# Mutations at the interface of a minibinder and a Nocardia WXG100 protein

The target was a WXG100 family type VII secretion target from *Nocardia*, possibly a single domain of it: MGKDLDFKGEHAERVAGEVDALSERIQAVLTKISGAETALWGCWGTDKTGQAFANGDNKNGYIASSEGQREVIASYPEFLSGDKGYAPEFRAAAKLLNATEQGNKAEIERPGRARR

The starting design was a 72-residue minibinder: SRYRLYQRFVDFPADLILLVEPLGEAAARKTIASLRENIENGEKYASKDSDKKEIASMKEALDAIEKKLDSQ

The site was largely helical. It included the target's aliphatic I26, V29, I33, L40 and I73, its aromatic F53, Y62 and Y76, and its polar S65 and Q69, while target loops supplied W44, D47 and N60. The binder faced this surface mainly with helices 1 and 2. All structures and changes in binding came from computation, not from experiment. Below, residues belong to the binder unless assigned to the target.

## Y6→F/F9→Y

In helix 1, Y6 lay against target F53 and F9 against target I33. Moving the hydroxyl from the first ring to the second was predicted to improve binding, and both mutations were kept. F6 retained its partner, Y9 added target Y62, and Y3 and I39 also reached target F53. Fuller aromatic packing was a likely reason, though neither mutation was tested alone.

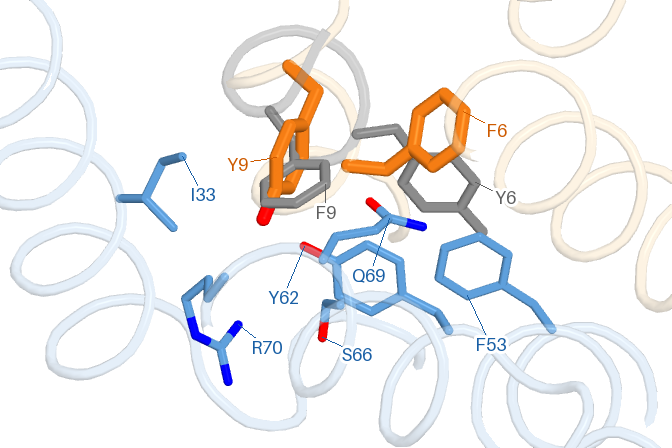
Y6→F/F9→Y near target I33, F53 and Y62, with old side chains gray, new ones orange and target residues blue. Each close-up shows one of several predicted models, with close polar atoms joined by dashes; the text goes by what most predictions agree on, which may be fewer bonds.

## I39→V

I39, in helix 2, rested on target F53. Shortening it to valine left predicted binding essentially unchanged, and isoleucine stayed. V39 only grazed the ring, suggesting that this contact contributed little.

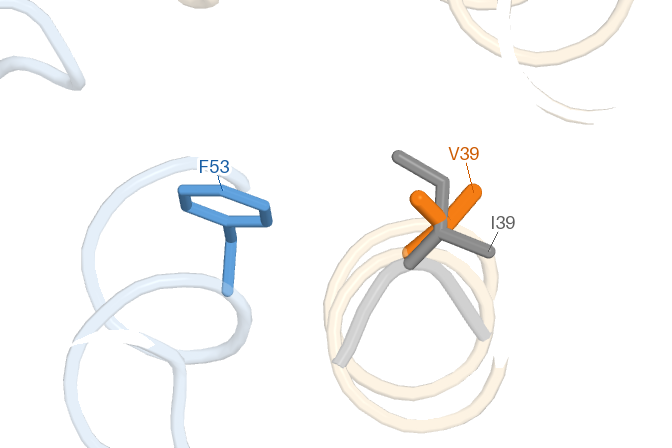
I39→V beside target F53.

## P22→K/Y45→K

The loop residue P22 had no lasting target contact, whereas Y45 in helix 2 lay against target K48 and A52 and hydrogen-bonded through its backbone to target T49. The double lysine mutant came out far behind in the prediction, with no reliable binding arrangement. A positive charge beside target K48 may have been repelled, or losing proline may have loosened the loop.

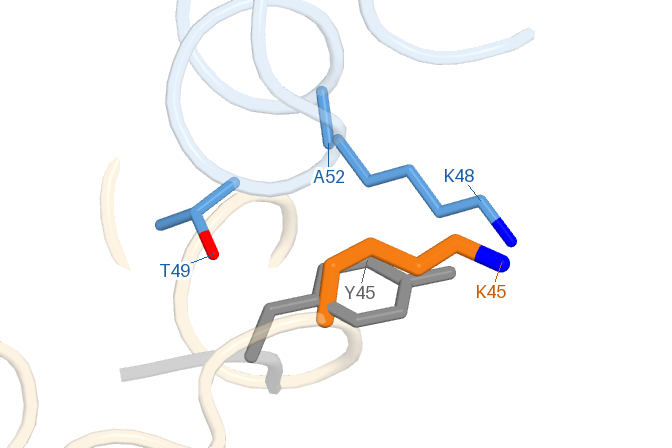
Y45→K with target K48, T49 and A52.

## L23→M/A56→K/E60→Q

L23, in a loop, made a backbone hydrogen bond to target Y76; A56 and E60 in helix 3 had no consistent partners on the target. The mutant was expected to be a stronger binder and became the best design so far. M23 packed against target Y76, a plausible gain because flexible methionine fits well on aromatic rings. K56 and Q60 remained off the interface, but indirect contributions could not be excluded.

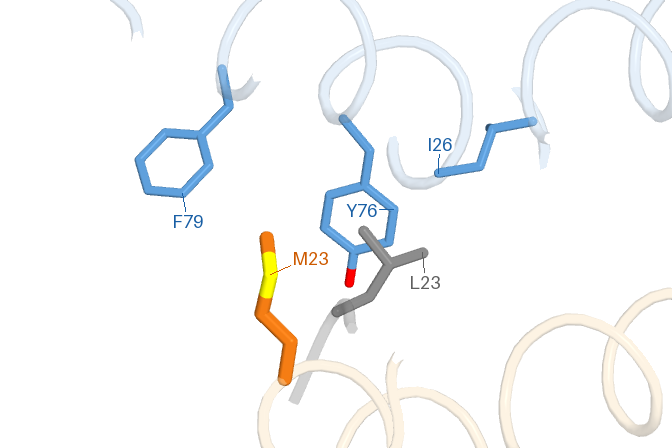
L23→M among target I26, Y76 and F79.

## Y9→H/K48→A

Y9 sat against target I33, Y62 and S66, while the binder's loop residue K48 made no regular contact. The calculation disfavored this pair of mutations. H9 kept the same neighbors and even formed hydrogen bonds to target Y62 and Q69. Those bonds may not have repaid the burial of a smaller, more polar ring, although A48, still out of contact, could also have mattered.

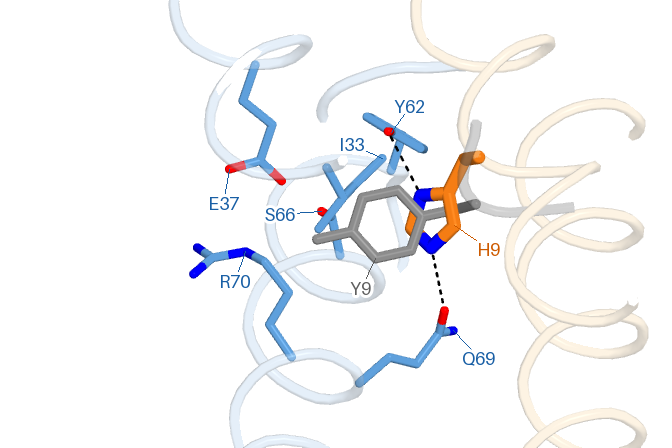
Y9→H surrounded by target I33, Y62, S66 and Q69.

## S34→N/E37→K

On helix 2, S34 brushed target S65 and E37 hydrogen-bonded to target N60. With asparagine and lysine in their places, the design was predicted to bind more weakly. N34 met target S65 more fully, but neither K37 nor the neighboring N38 held a bond to target N60. Disruption of this polar network probably outweighed the added packing.

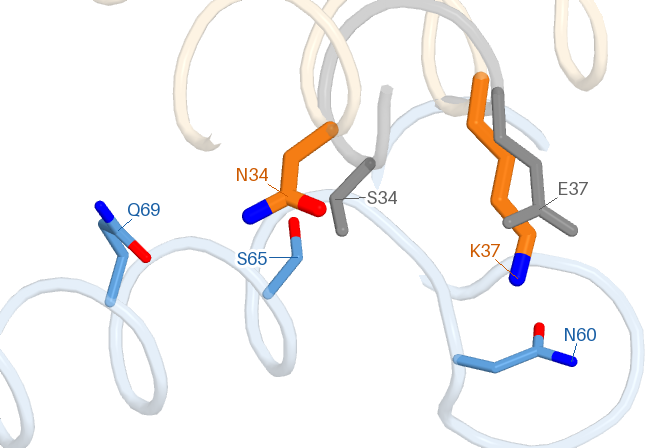
S34→N/E37→K facing target N60, S65 and Q69.

## Y3→F/L5→A/Y9→F

Y3, in the N-terminal loop, touched target F53. In helix 1, L5 nestled among target A36, E37, W41 and Y62, and Y9 met target I33, Y62 and S66. Trimming all three was predicted to impair binding severely. A5 touched target L40 and C43 instead, F3 left target F53, and F9 no longer reached target S66. Lost leucine bulk was a plausible cause, inseparable here from the loss of the hydroxyls.

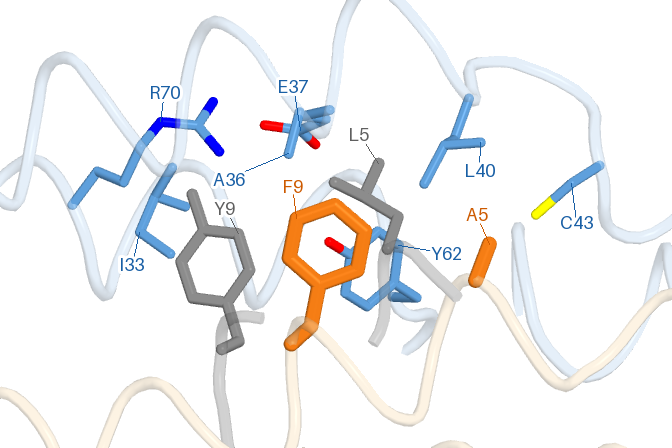
L5→A/Y9→F near target I33, A36, E37, L40 and Y62.

## M23→N/K44→Q

M23 leaned on target Y76, and K44 in helix 2 lacked a stable target partner. This mutant came out about level in the prediction and was not adopted. N23 lost the aromatic contact, which cautioned against crediting methionine alone for the earlier gain.

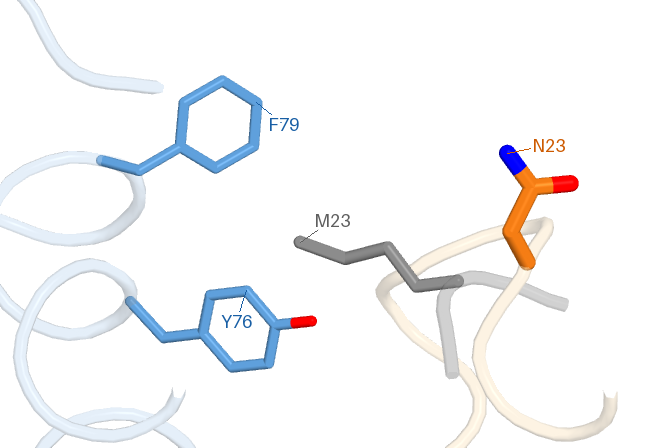
M23→N beside target Y76 and F79.

## L5→E/L16→N/D51→E

L5 occupied the patch formed by target A36, E37, W41 and Y62. Farther along helix 1, L16 touched target I26, and D51 in helix 3 lay near the like-charged target D47. The mutant was expected to be a much weaker binder. It shifted on the target, leaving E5 without a lasting contact and N16 against target V29 and I33, while E51 preserved the charge conflict. Polar replacements for both leucines probably suited these largely nonpolar surfaces poorly.

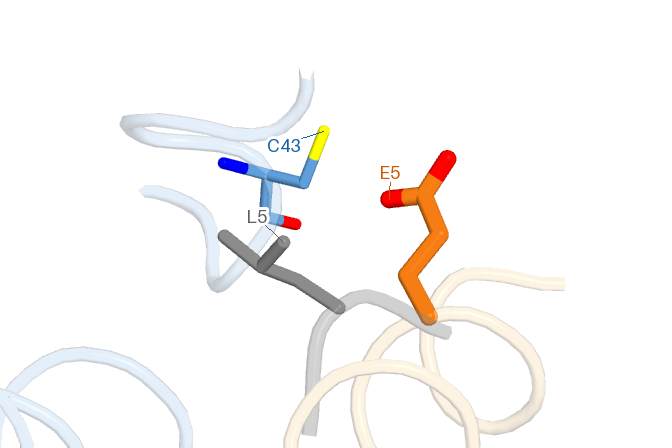
L5→E near target C43, with the old binder laid onto the new pose.

## S34→L/N38→Q/D51→N

N38, in helix 2, packed against target F53, G61 and Y62 and hydrogen-bonded to target S65 and the backbone of target N60 and G61. S34 skimmed target S65, and D51 sat near target D47. Replacing all three was strongly disfavored by the calculation, which could not place the binder with confidence. The longer glutamine may have overshot a closely spaced set of bonding partners, or leucine may have crowded them. Removing the like charge did not compensate.

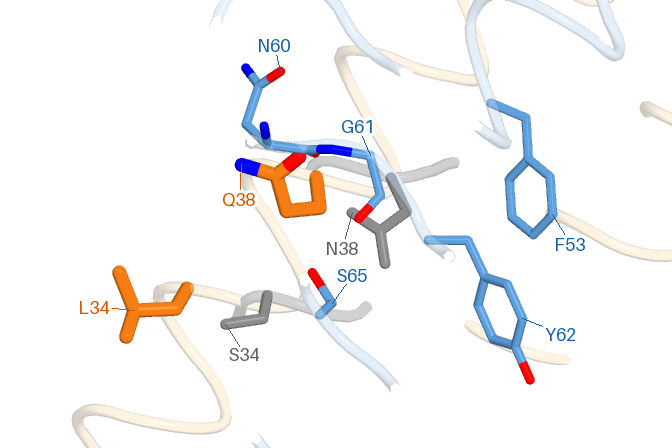
S34→L/N38→Q laid onto the earlier design's pose, with target F53, N60, G61, Y62 and S65.

## Y3→F/L5→E/G42→A

Y3 contacted target F53, L5 filled its patch beside target E37, and G42 in helix 2 lightly touched target T49, A52 and F53. The mutant came out behind in the prediction. F3 and A42 both packed against target T49 and F53, but E5 touched only target L40. As before, glutamate abandoned the leucine's partners, perhaps because it was costly to bury near the acidic target E37.

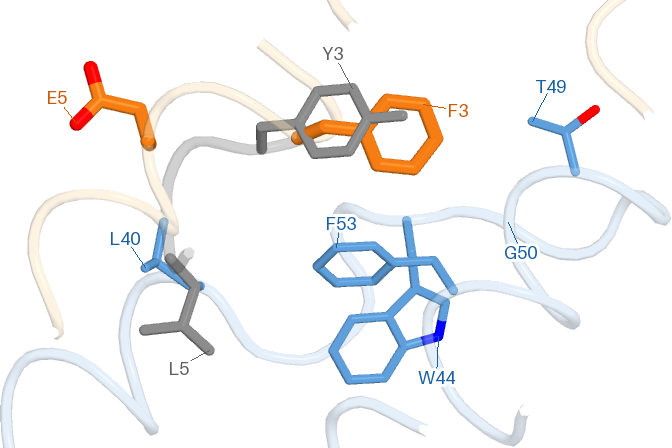
Y3→F/L5→E with target L40, W44, T49 and F53, the old binder laid onto the new pose.

## M58→L

M58, in helix 3, made no persistent contact with the target. Leucine there was predicted to impair binding. It made none either, so the contacts did not explain the result.

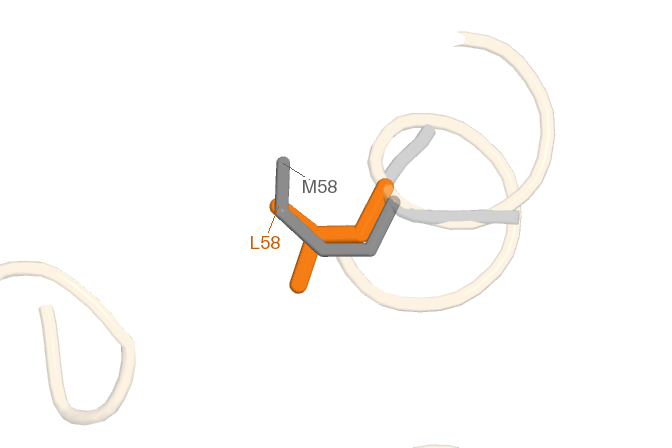
M58→L, with no target residue close enough to be drawn.

## F6→W/Y9→Q

F6 lay against target F53 and Y62, and Y9 against target I33, Y62 and S66. With tryptophan and glutamine, the design was predicted to bind far more weakly. W6 retained only target F53, while Q9 hydrogen-bonded to target Y62 but lost the other partners. As with histidine, a polar bond seemed a poor substitute for the tyrosine ring, though the bulky tryptophan may have shared responsibility.

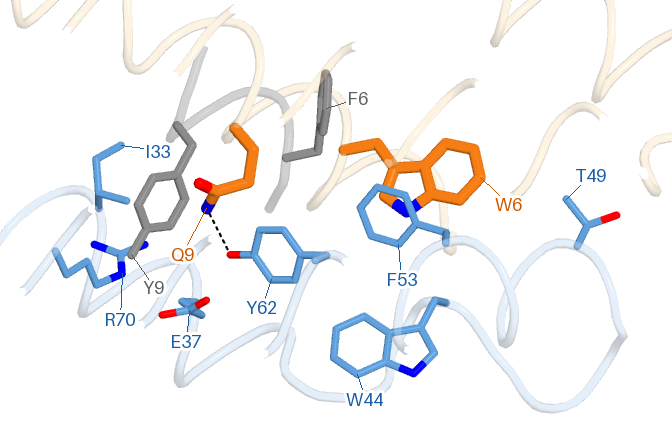
F6→W/Y9→Q among target I33, W44, F53 and Y62.

## F6→Y/L35→V

F6 and the helix 2 residue L35 both touched target Y62, with F6 also meeting target F53. The mutant fell far behind in the prediction and yielded no trustworthy complex. The starting design had accommodated Y6, so the shorter valine, or its combination with the restored hydroxyl, may have undermined packing around target Y62.

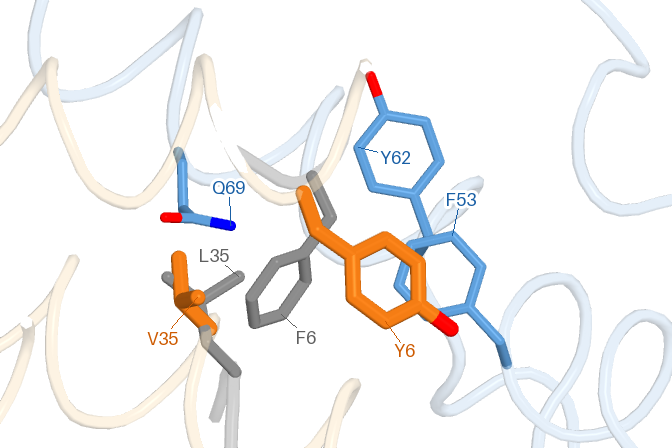
F6→Y/L35→V near target F53, Y62 and Q69.

## R2→M/T31→Y/E37→H

R2, in the N-terminal loop, formed a salt bridge with target D47, bonded to the backbone of target W44, and lay along target W44, T49 and G50. In helix 2, T31 and E37 hydrogen-bonded to target Q69 and N60, respectively. The calculation disfavored the triple mutant. M2 packed against target W44 and F53, Y31 stayed on target Q69, and H37 disengaged. All three positions lost their polar bonds, a likely source of the decline.

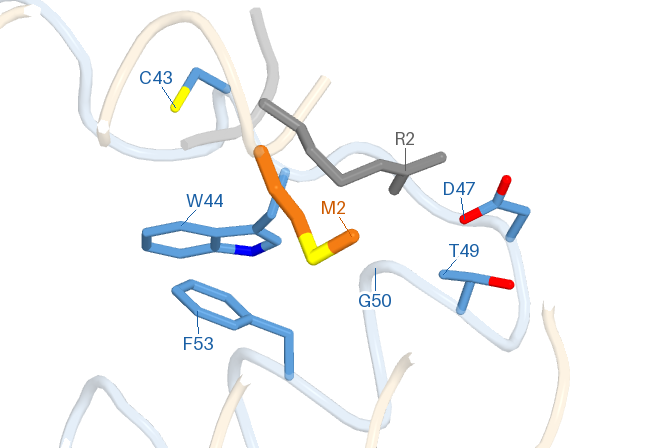
R2→M with target W44, D47, T49 and F53.

## R2→L

Here R2, the partner of target W44 and D47, was replaced alone. The result was expected to be a weaker binder. Like methionine, leucine touched target W44 and F53 but could supply neither the salt bridge nor the side-chain hydrogen bond. This suggested that arginine's charged tip mattered beyond the packing of its stem.

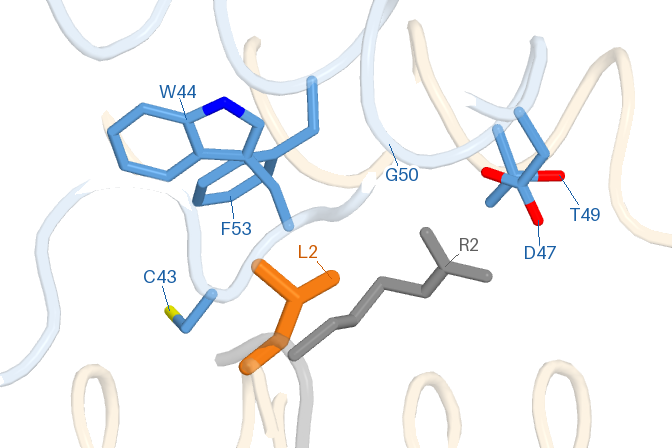
R2→L with target W44, D47, T49 and F53.

## S1→M/R8→I/I39→R

The terminal S1 grazed target C43, R8 in helix 1 touched target A36, and I39 rested on target F53. Together, the mutations were predicted to impair binding greatly. M1 remained marginal and I8 added target I33 and E37, but R39 scarcely reached target F53, and F6 lost both its aromatic partners. Since valine had been tolerated at position 39, a long, charged side chain may have disturbed the aromatic cluster, although this was not isolated.

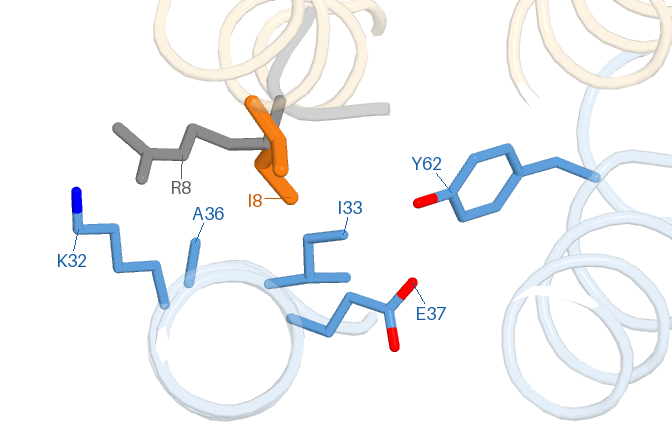
R8→I facing target K32, I33, A36 and E37.

## P13→I

P13 lay within helix 1 and had no sustained target contact. The isoleucine mutant was predicted to bind more tightly and was retained. I13 only brushed target I73, but Y9 gained a hydrogen bond to target Q69, F12 met target I33, and L16 reached target I73, while Y3 left target F53. Because proline interrupts helical hydrogen bonding, its removal probably let the helix settle better along the target.

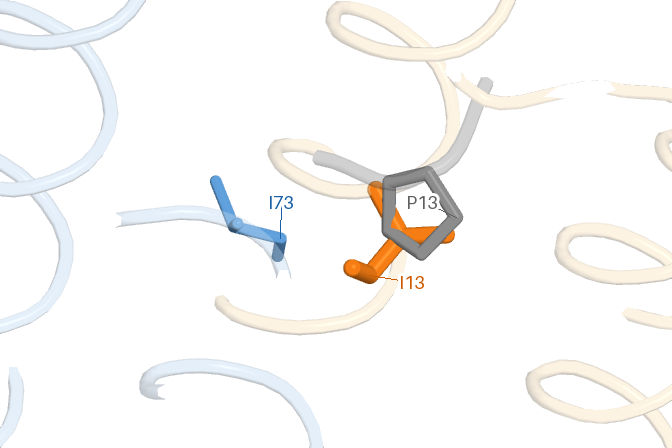
P13→I beside target I73.

## The resulting design and the target's preferences

The best design overall carried Y6→F/F9→Y/P13→I/L23→M/A56→K/E60→Q. It came out far ahead of the starting design in the prediction, with a confidently modelled interface.

Its sequence was: SRYRLFQRYVDFIADLILLVEPMGEAAARKTIASLRENIENGEKYASKDSDKKEIKSMKQALDAIEKKLDSQ

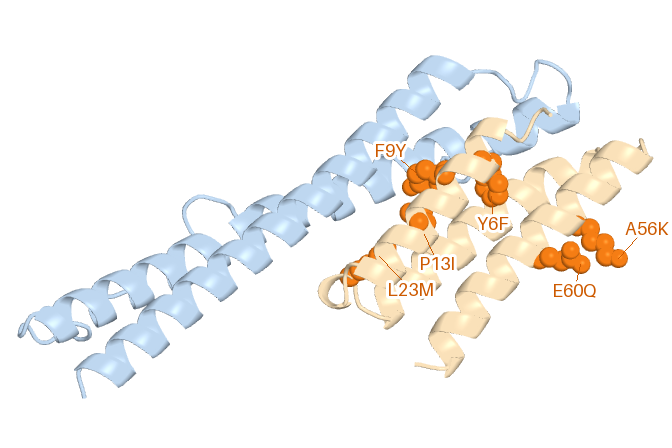
The final complex, with the target pale blue, the binder pale orange and side chains that differ from the start as orange spheres.

The predictions favored a hydrophobic center of L5, F6, Y9 and L35 around target Y62, extending to target I33 and F53, with L16 farther along and isoleucine rather than proline at position 13. Around it, they favored specific polar partners: R2 for target D47 and W44, and E37 and N38 for the target's N60–G61 loop, alongside the Y45 ring near target K48. Position 39 tolerated a smaller aliphatic residue, and position 23 a polar one.

The calculations disfavored nonpolar replacements for R2 and leucine at position 58. They also disfavored mutants with a small or acidic residue at 5, histidine or glutamine at 9, a longer amide at 38, or positive charge at 37, 39 or 45, although these came from combined mutations and were less certain individually. New contacts generally failed to improve predicted binding when they came at the expense of the central packing or the polar bonds around it.